Biochemist: Which surface does the nanobody cover on our target, a putative Se/S carrier protein-like domain-containing protein from Tissierellia?

The target sequence is MIKEEFCVAVFNSTNHAIQGERILKDRNIKIKVIPTPREITASCGLSIRFDKNFLEEVLSCIQSTSLNIKGIYEIMRENGKRIVSKVY

The starting nanobody is QVQLVESGGGSVQAGGSLRLSCAASGNISGIRTYGWFRQAPGKEREGVAALNLLLGTTYYADSVKGRFTVSLDNAKNTVYLQMNSLKPEDTALYYCAAALYYILKGNLDESQVAYWGQGTQVTVSA

Folding the sequences together gives this model.
Amino acid sequence: MIKEEFCVAVFNSTNHAIQGERILKDRNIKIKVIPTPREITASCGLSIRFDKNFLEEVLSCIQSTSLNIKGIYEIMRENGKRIVSKVY
Amino acid sequence: QVQLVESGGGSVQAGGSLRLSCAASGNISGIRTYGWFRQAPGKEREGVAALNLLLGTTYYADSVKGRFTVSLDNAKNTVYLQMNSLKPEDTALYYCAAALYYILKGNLDESQVAYWGQGTQVTVSA
Repeated sequence: MIKEEFCVAVFNSTNHAIQGERILKDRNIKIKVIPTPREITASCGLSIRFDKNFLEEVLSCIQSTSLNIKGIYEIMRENGKRIVSKVY
Repeated sequence: QVQLVESGGGSVQAGGSLRLSCAASGNISGIRTYGWFRQAPGKEREGVAALNLLLGTTYYADSVKGRFTVSLDNAKNTVYLQMNSLKPEDTALYYCAAALYYILKGNLDESQVAYWGQGTQVTVSA
């Protein structure tokens, strides 16, 4: 594990997370459903992880579909520490 | 930190045009949305325009839609507000704003602004 850098989409409810998974998969965006990282405060314990290279595509999807995301965070390792930045 | 410096304000007659500039400097790599706000005498500050730096999408307040255009010169890190068909109601102190979030649906809200410019005055006479 040379570096850790990815995005996490968080949701208001489990239903939104399940719908989000379907929408993103239908758009051929490579995702993984994960437990919401402890560093992120969210209403729902399910989140969607994706590579940061998909961020533009995910944001476009929010504008063009019923994808309902509470927020998106970038998670990265810097000097052995995880840094969490809200980007949406 | 980030410095935002506005320029291009001034006085113009109704129907005229002005272009405001906002030069951004410092640690600007975290900026994800630029916006313009304005505050007329005796009124609350309002969002005028916003530009999403990833998607290139824009938002405009209804009062300026079709007349104002926000753009970015990425090479100069300078945000512009082209203001056409100016009206006396556009008289205000105009502020450049930068946010650390991408804004998708709607205008940039004051609570989302991380950095403000000092403002530039625009006066439109009848």

Structural biologist: It covers a helical face, including target L55, E56, L59, I62 and Q63, and neighbouring strand residues E74, K86, V87 and Y88. Numbering runs sequentially along each chain, without an antibody scheme. All structures and outcomes here come from a prediction model, and real binding may differ.

Biochemist: The first step changes binder residues L55→A, L100→I and Y102→F. L55 rests on target E56 and L59, L100 grazes K86 and V87, and Y102 contacts L59 and V87, with a backbone hydrogen bond to V87. Is the variant a stronger or weaker binder?

Structural biologist: Far weaker, by prediction, so the starting design remains the current lead. No reliable pose emerges. Alanine may leave a gap against the helix, but the three changes cannot be separated.

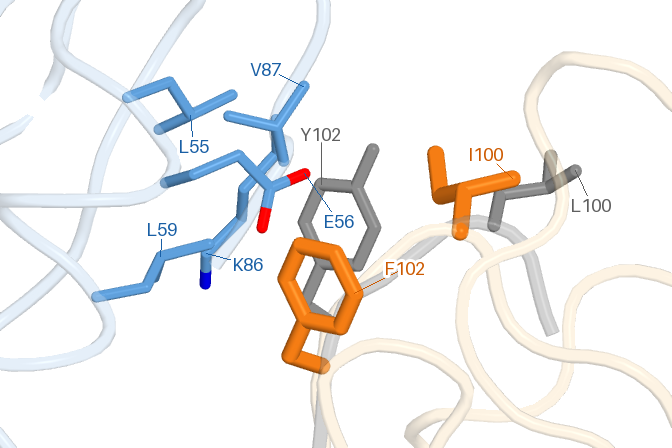
Binder Y102→F and L100→I near target L55, E56, L59, K86 and V87, with old side chains gray, new ones orange and target residues blue. Dashes in these pictures mark polar contacts in a single prediction; only those that persist from model to model count as bonds in the text.

Biochemist: Binder Y101, in CDR3, lies against target K86 and V87. Is binding impaired by Y101→I?

Structural biologist: No, it is predicted to improve, and this becomes the current lead. Isoleucine touches the same residues. A compact, branched side chain may fit better against valine and the hydrocarbon stem of lysine.

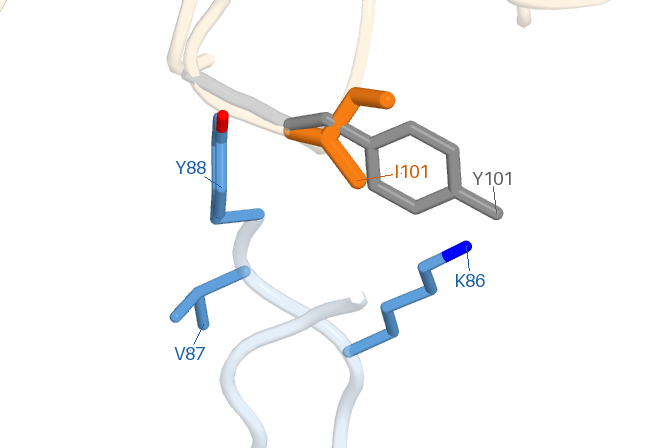
Binder Y101→I beside target K86, V87 and Y88.

Biochemist: Binder L104, also in CDR3, nestles among target L59, I62, Q63 and Y88. Would L104→Y make the binder better?

Structural biologist: Probably not; it looks far worse in the model, so leucine stays. The complex has no dependable pose. That largely hydrophobic recess between helix and strand may be too tight for a rigid ring and its hydroxyl.

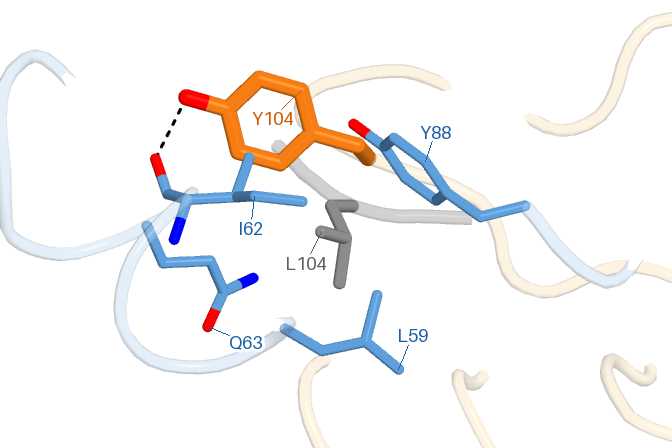
Binder L104→Y among target L59, I62, Q63 and Y88.

Biochemist: Next, L104→R comes with L54→Y in CDR2, where the binder's leucine touches target L55 and E56. Would this variant bind less well than the current lead?

Structural biologist: Yes, much less well by prediction, and it is dropped. Its placement is uncertain. Burying arginine's charge in the recess is plausibly costly, though the bulkier residue at 54 could also contribute.

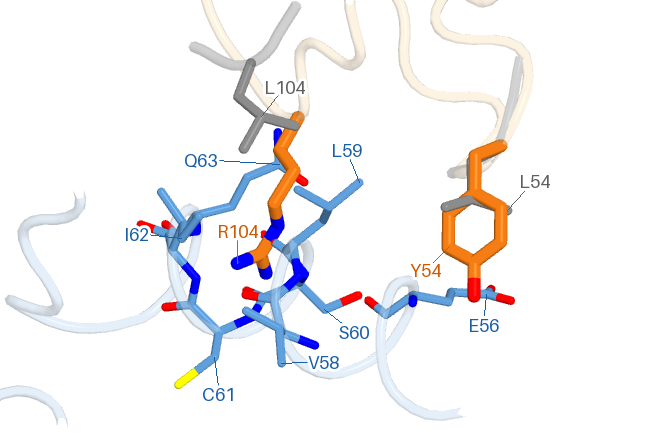
Binder L104→R and L54→Y, overlaid on the earlier pose, near target E56, L59, I62 and Q63.

Biochemist: Binder R32, in CDR1, forms a salt bridge with target E74 and leans on V87. Does R32→V weaken or strengthen the grip?

Structural biologist: It greatly weakens the predicted grip, so arginine stays. The model finds no convincing arrangement. Valine lacks both the charge to pair with E74 and, presumably, the reach to cover V87.

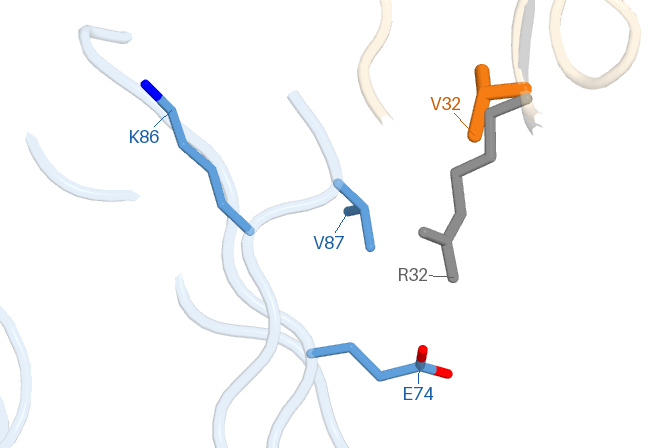
Binder R32→V, overlaid on the earlier pose, near target E74, K86 and V87.

Biochemist: In CDR3, A99 has no consistent target contact, and L100 only brushes target K86 and V87. What's the verdict on A99→F with L100→K?

Structural biologist: Favourable: computed binding improves, and the current lead takes both. F99 still makes no consistent contact, and K100 brushes the same pair, so contacts don't explain the gain. Either change might influence the loop's shape.

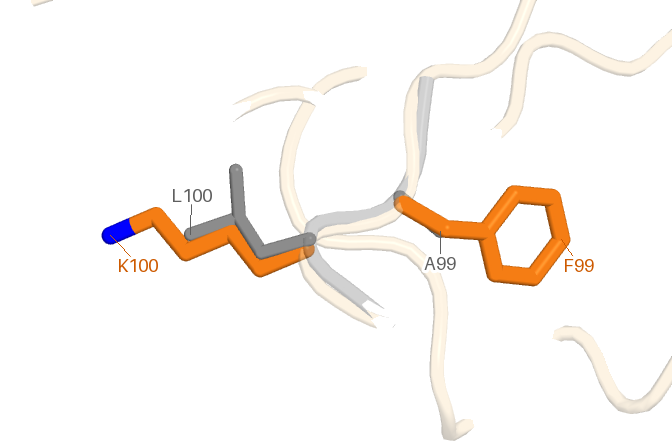
Binder L100→K and A99→F, with no target residue close enough to draw.

Biochemist: Now the binder gets L55→M, I101→Y and K105→Q. L55 contacts target E56 and L59, I101 now touches Y88 as well as K86 and V87, and K105 hydrogen-bonds to the I62 backbone. Stronger or weaker than the current lead?

Structural biologist: Weaker, in the prediction, and none is kept. M55 adds target S60 and binder Y102 reaches target L55, but Y101 misses Y88 and Q105 loses steady contact. Restoring tyrosine undoes an earlier gain, making it a suspect, though it is not isolated here.

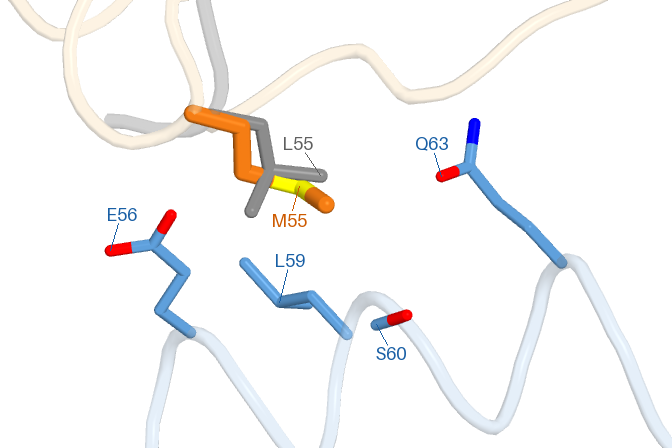
Binder L55→M beside target E56, L59, S60 and Q63.

Biochemist: Binder L104 fills its recess and makes a hydrogen bond to target Q63 through its backbone. Does L104→F impair binding?

Structural biologist: Yes, severely in the model, so the current lead stands. No trustworthy pose remains. Phenylalanine lacks tyrosine's hydroxyl and still fares badly, suggesting that the ring's size or shape is the problem.

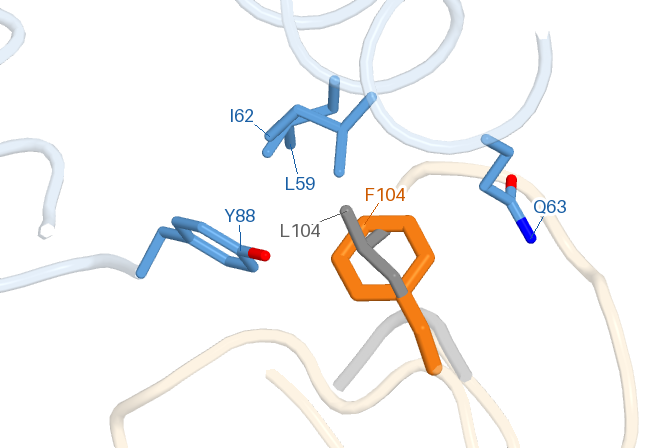
Binder L104→F among target L59, I62, Q63 and Y88.

Biochemist: Would L54→I with L104→G improve the binder? These leucines cover target L55 and E56, and the recess, respectively.

Structural biologist: Probably not; predicted binding is far worse, and the pair is dropped. I54 retains only E56, while G104 scarcely reaches Q63 and Y88. Binder L55 gains target S60 and Q63, and K105 hydrogen-bonds to the T65 backbone, without compensating. The emptied recess is a likely cause, though two changes are involved.

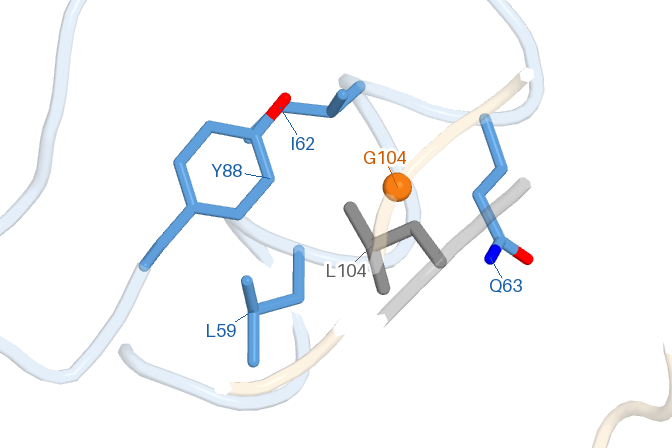
Binder L104→G near target L59, I62, Q63 and Y88.

Biochemist: This step pairs L54→I, against target L55 and E56, with T57→N, where the CDR2 threonine skims target Q63. Would it bind less well?

Structural biologist: No, it is expected to bind about as well, and the current lead is unchanged. I54 touches target L55, E56 and L59, while N57 still skims Q63. Isoleucine seems tolerated, which points to glycine as the previous step's main problem.

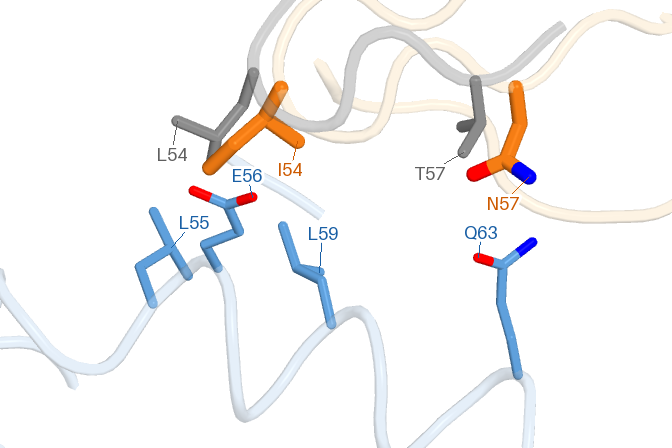
Binder L54→I and T57→N near target L55, E56, L59 and Q63.

Biochemist: Does T57→S alone, at that glancing contact with target Q63, tighten or loosen the binder's hold?

Structural biologist: Neither; the modelled hold is essentially unchanged, and threonine stays for now. Serine brushes Q63 too. This position at the rim appears to accept various small polar residues.

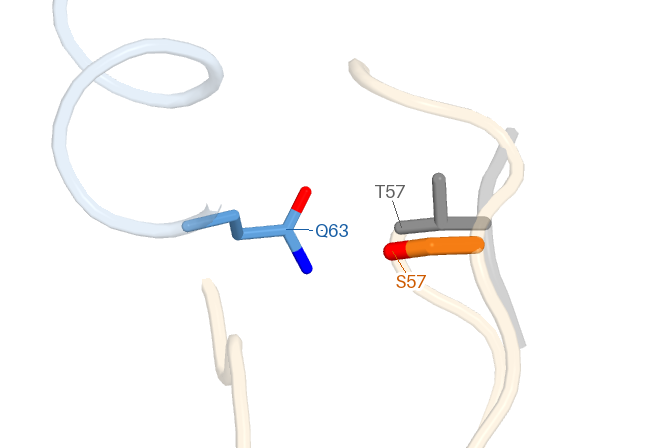
Binder T57→S beside target Q63.

Biochemist: What's the verdict on binder R32→Y, L55→R and Y102→K together? R32 meets target E74 and V87, L55 meets E56 and L59, and Y102 bridges L59 and V87.

Structural biologist: Very unfavourable, with much weaker predicted binding, so all are discarded. The model cannot place the binder confidently. Losing the salt bridge could hurt, as could putting charges against hydrophobic L59, but no single change can be blamed.

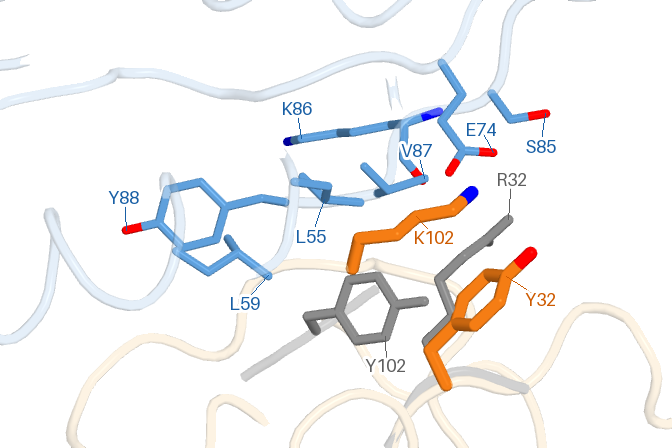
Binder Y102→K and R32→Y, overlaid on the earlier pose, near target L55, L59, E74 and V87.

Biochemist: Binder L55 sits on target E56 and L59. Is the L55→P variant stronger or weaker?

Structural biologist: Weaker, as modelled, and it is not kept. Proline only grazes E56, L59, S60 and Q63, and binder L54 loses target L55. Binder T57 gains a hydrogen bond and packing with Q63, and K105 settles against I62. Even so, proline probably covers the helix too thinly and may distort CDR2.

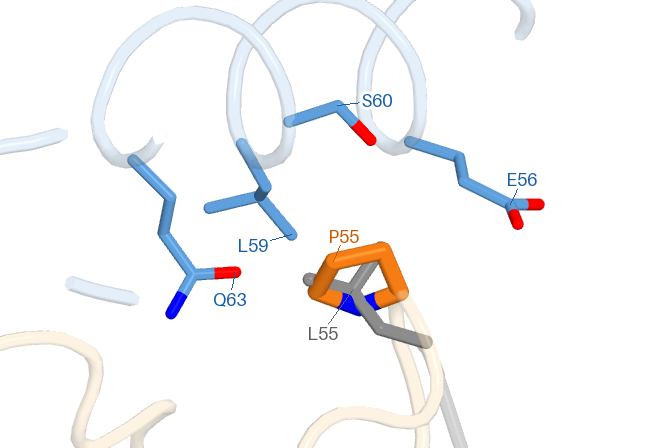
Binder L55→P near target E56, L59, S60 and Q63.

Biochemist: Is binding impaired by R32→F, replacing the binder's partner for target E74 and V87?

Structural biologist: Yes, the prediction is weaker, so arginine remains. Phenylalanine keeps the V87 contact but loses the salt bridge. The setback is smaller than with valine, suggesting that reaching V87 has value of its own.

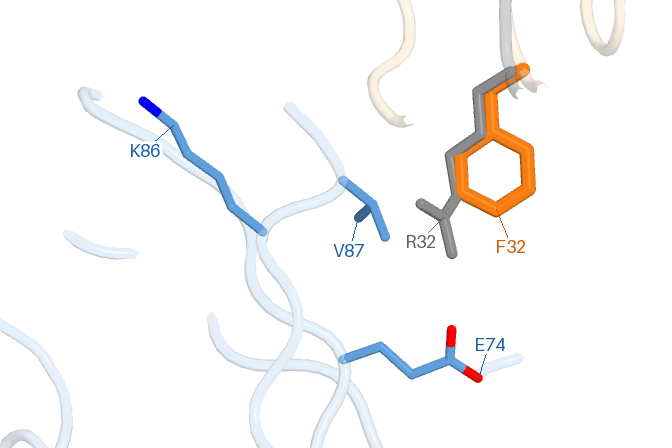
Binder R32→F near target E74, K86 and V87.

Biochemist: Would L55→V, over target E56 and L59, make a better binder?

Structural biologist: Probably not; computed binding is worse, and leucine stays. Valine touches both residues, but binder L104 loses its backbone hydrogen bond to Q63. Binder T57, Y102 and K105 gain contacts with target Q63, L55 and I62, respectively. The shorter side chain may shift how the loops sit.

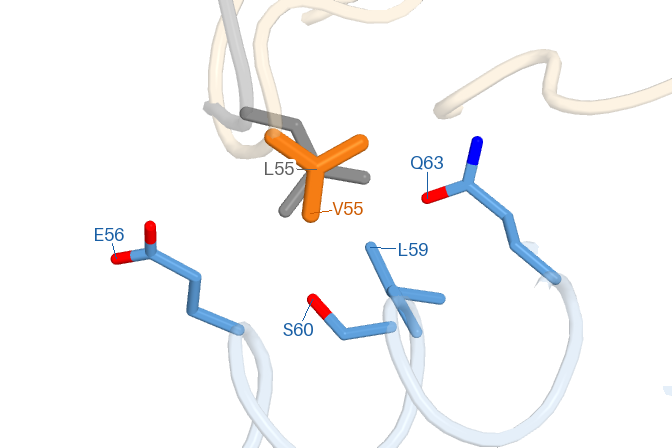
Binder L55→V near target E56, L59, S60 and Q63.

Biochemist: With R32→D at the binder's contact with target E74 and V87, would the variant bind less well?

Structural biologist: Yes, far less well by prediction, leaving the current lead in place. No credible pose is found. Aspartate probably repels E74 and is too short and polar to cover V87.

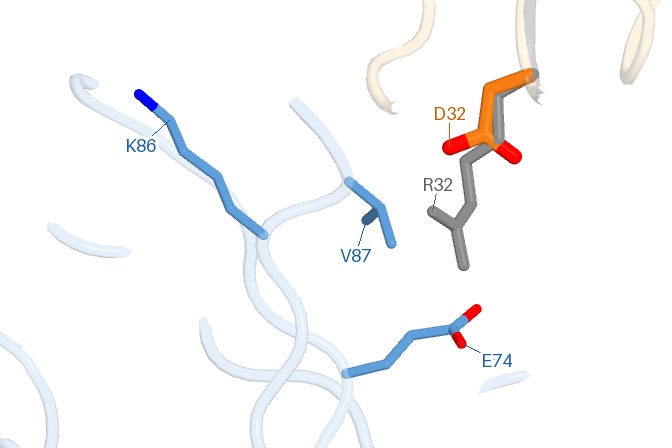
Binder R32→D, overlaid on the earlier pose, near target E74, K86 and V87.

Biochemist: Binder L108, in CDR3, has no lasting contact with the target. Does L108→F weaken or strengthen the grip?

Structural biologist: It strengthens the predicted grip, and the variant becomes the current lead. F108 has no lasting contact either. Binder N107 now meets target Y88, while L104 loses L59 and its hydrogen bond to Q63. The benefit may be indirect, through a repositioned loop.

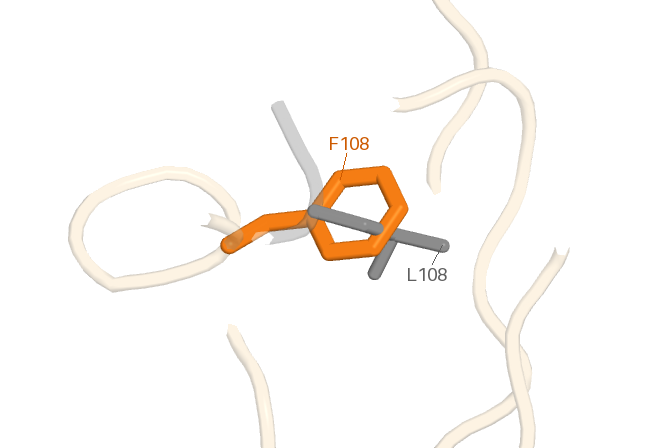
Binder L108→F, with no target residue close enough to draw.

Biochemist: What's the verdict on binder T33→S, T57→S and I101→T? T33, in CDR1, has no stable target contact, T57 skims Q63, and I101 lies on K86, V87 and Y88.

Structural biologist: Favourable: predicted binding improves, and all three enter the current lead. Each position keeps its contact pattern, and binder Y102 gains target L55. Threonine preserves isoleucine's branching in a smaller, more polar form, which may suit the strand. T57→S was neutral earlier, but the credit cannot be assigned.

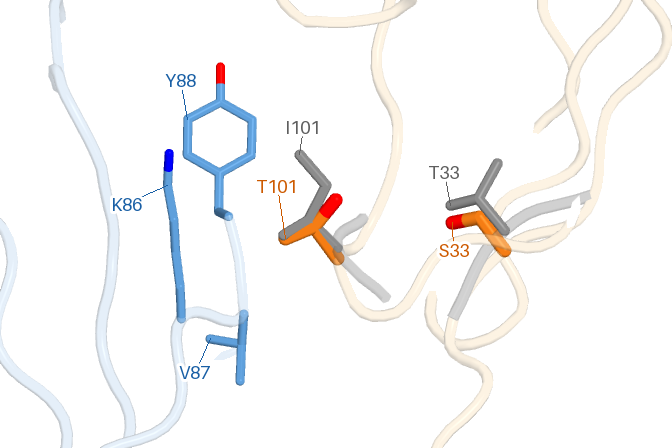
Binder I101→T and T33→S, with target K86, V87 and Y88.

Biochemist: Which design is best overall?

Structural biologist: That one, with a confidently modelled interface and far better predicted binding than the start. It carries T33→S, T57→S, A99→F, L100→K, Y101→T and L108→F.

Its sequence is QVQLVESGGGSVQAGGSLRLSCAASGNISGIRSYGWFRQAPGKEREGVAALNLLLGSTYYADSVKGRFTVSLDNAKNTVYLQMNSLKPEDTALYYCAAFKTYILKGNFDESQVAYWGQGTQVTVSA

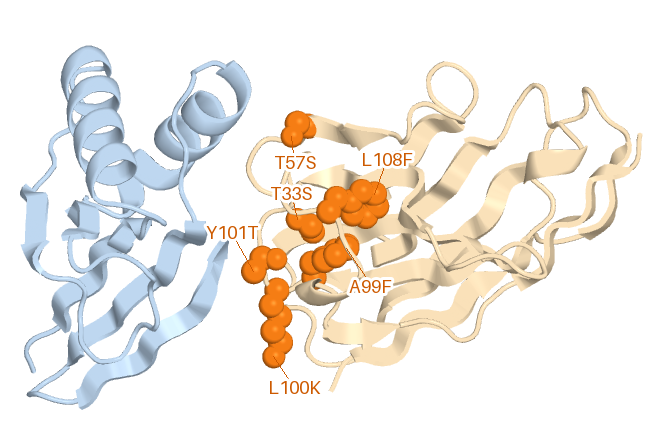
The final complex, with the target pale blue, the binder pale orange and side chains that differ from the start as orange spheres.

Biochemist: So what does this target want from a binder?

Structural biologist: The predictions favor well-fitted, mostly hydrophobic contacts across helix and strand. Binder 104 needs leucine's shape against target I62, Q63 and Y88. Binder 55 prefers leucine over target E56 and L59, while 54 appears to accept leucine or isoleucine.

Along the strand, binder 101 does best with a compact, branched residue, and N107 adds contact with target Y88. Y102 spans target L55, L59 and V87 and pairs with the V87 backbone, although it is never changed alone. Arginine is favored at binder 32; the final model keeps its V87 contact but not the salt bridge, so reach may matter alongside charge. Small polar residues suit 57, and CDR3 positions off the interface, such as 108, can help.

The predictions argue against aromatic rings at 104, shorter side chains at 55, and short or acidic residues at 32. Glycine or arginine at 104 also looks unfavourable, though each appears only alongside another change.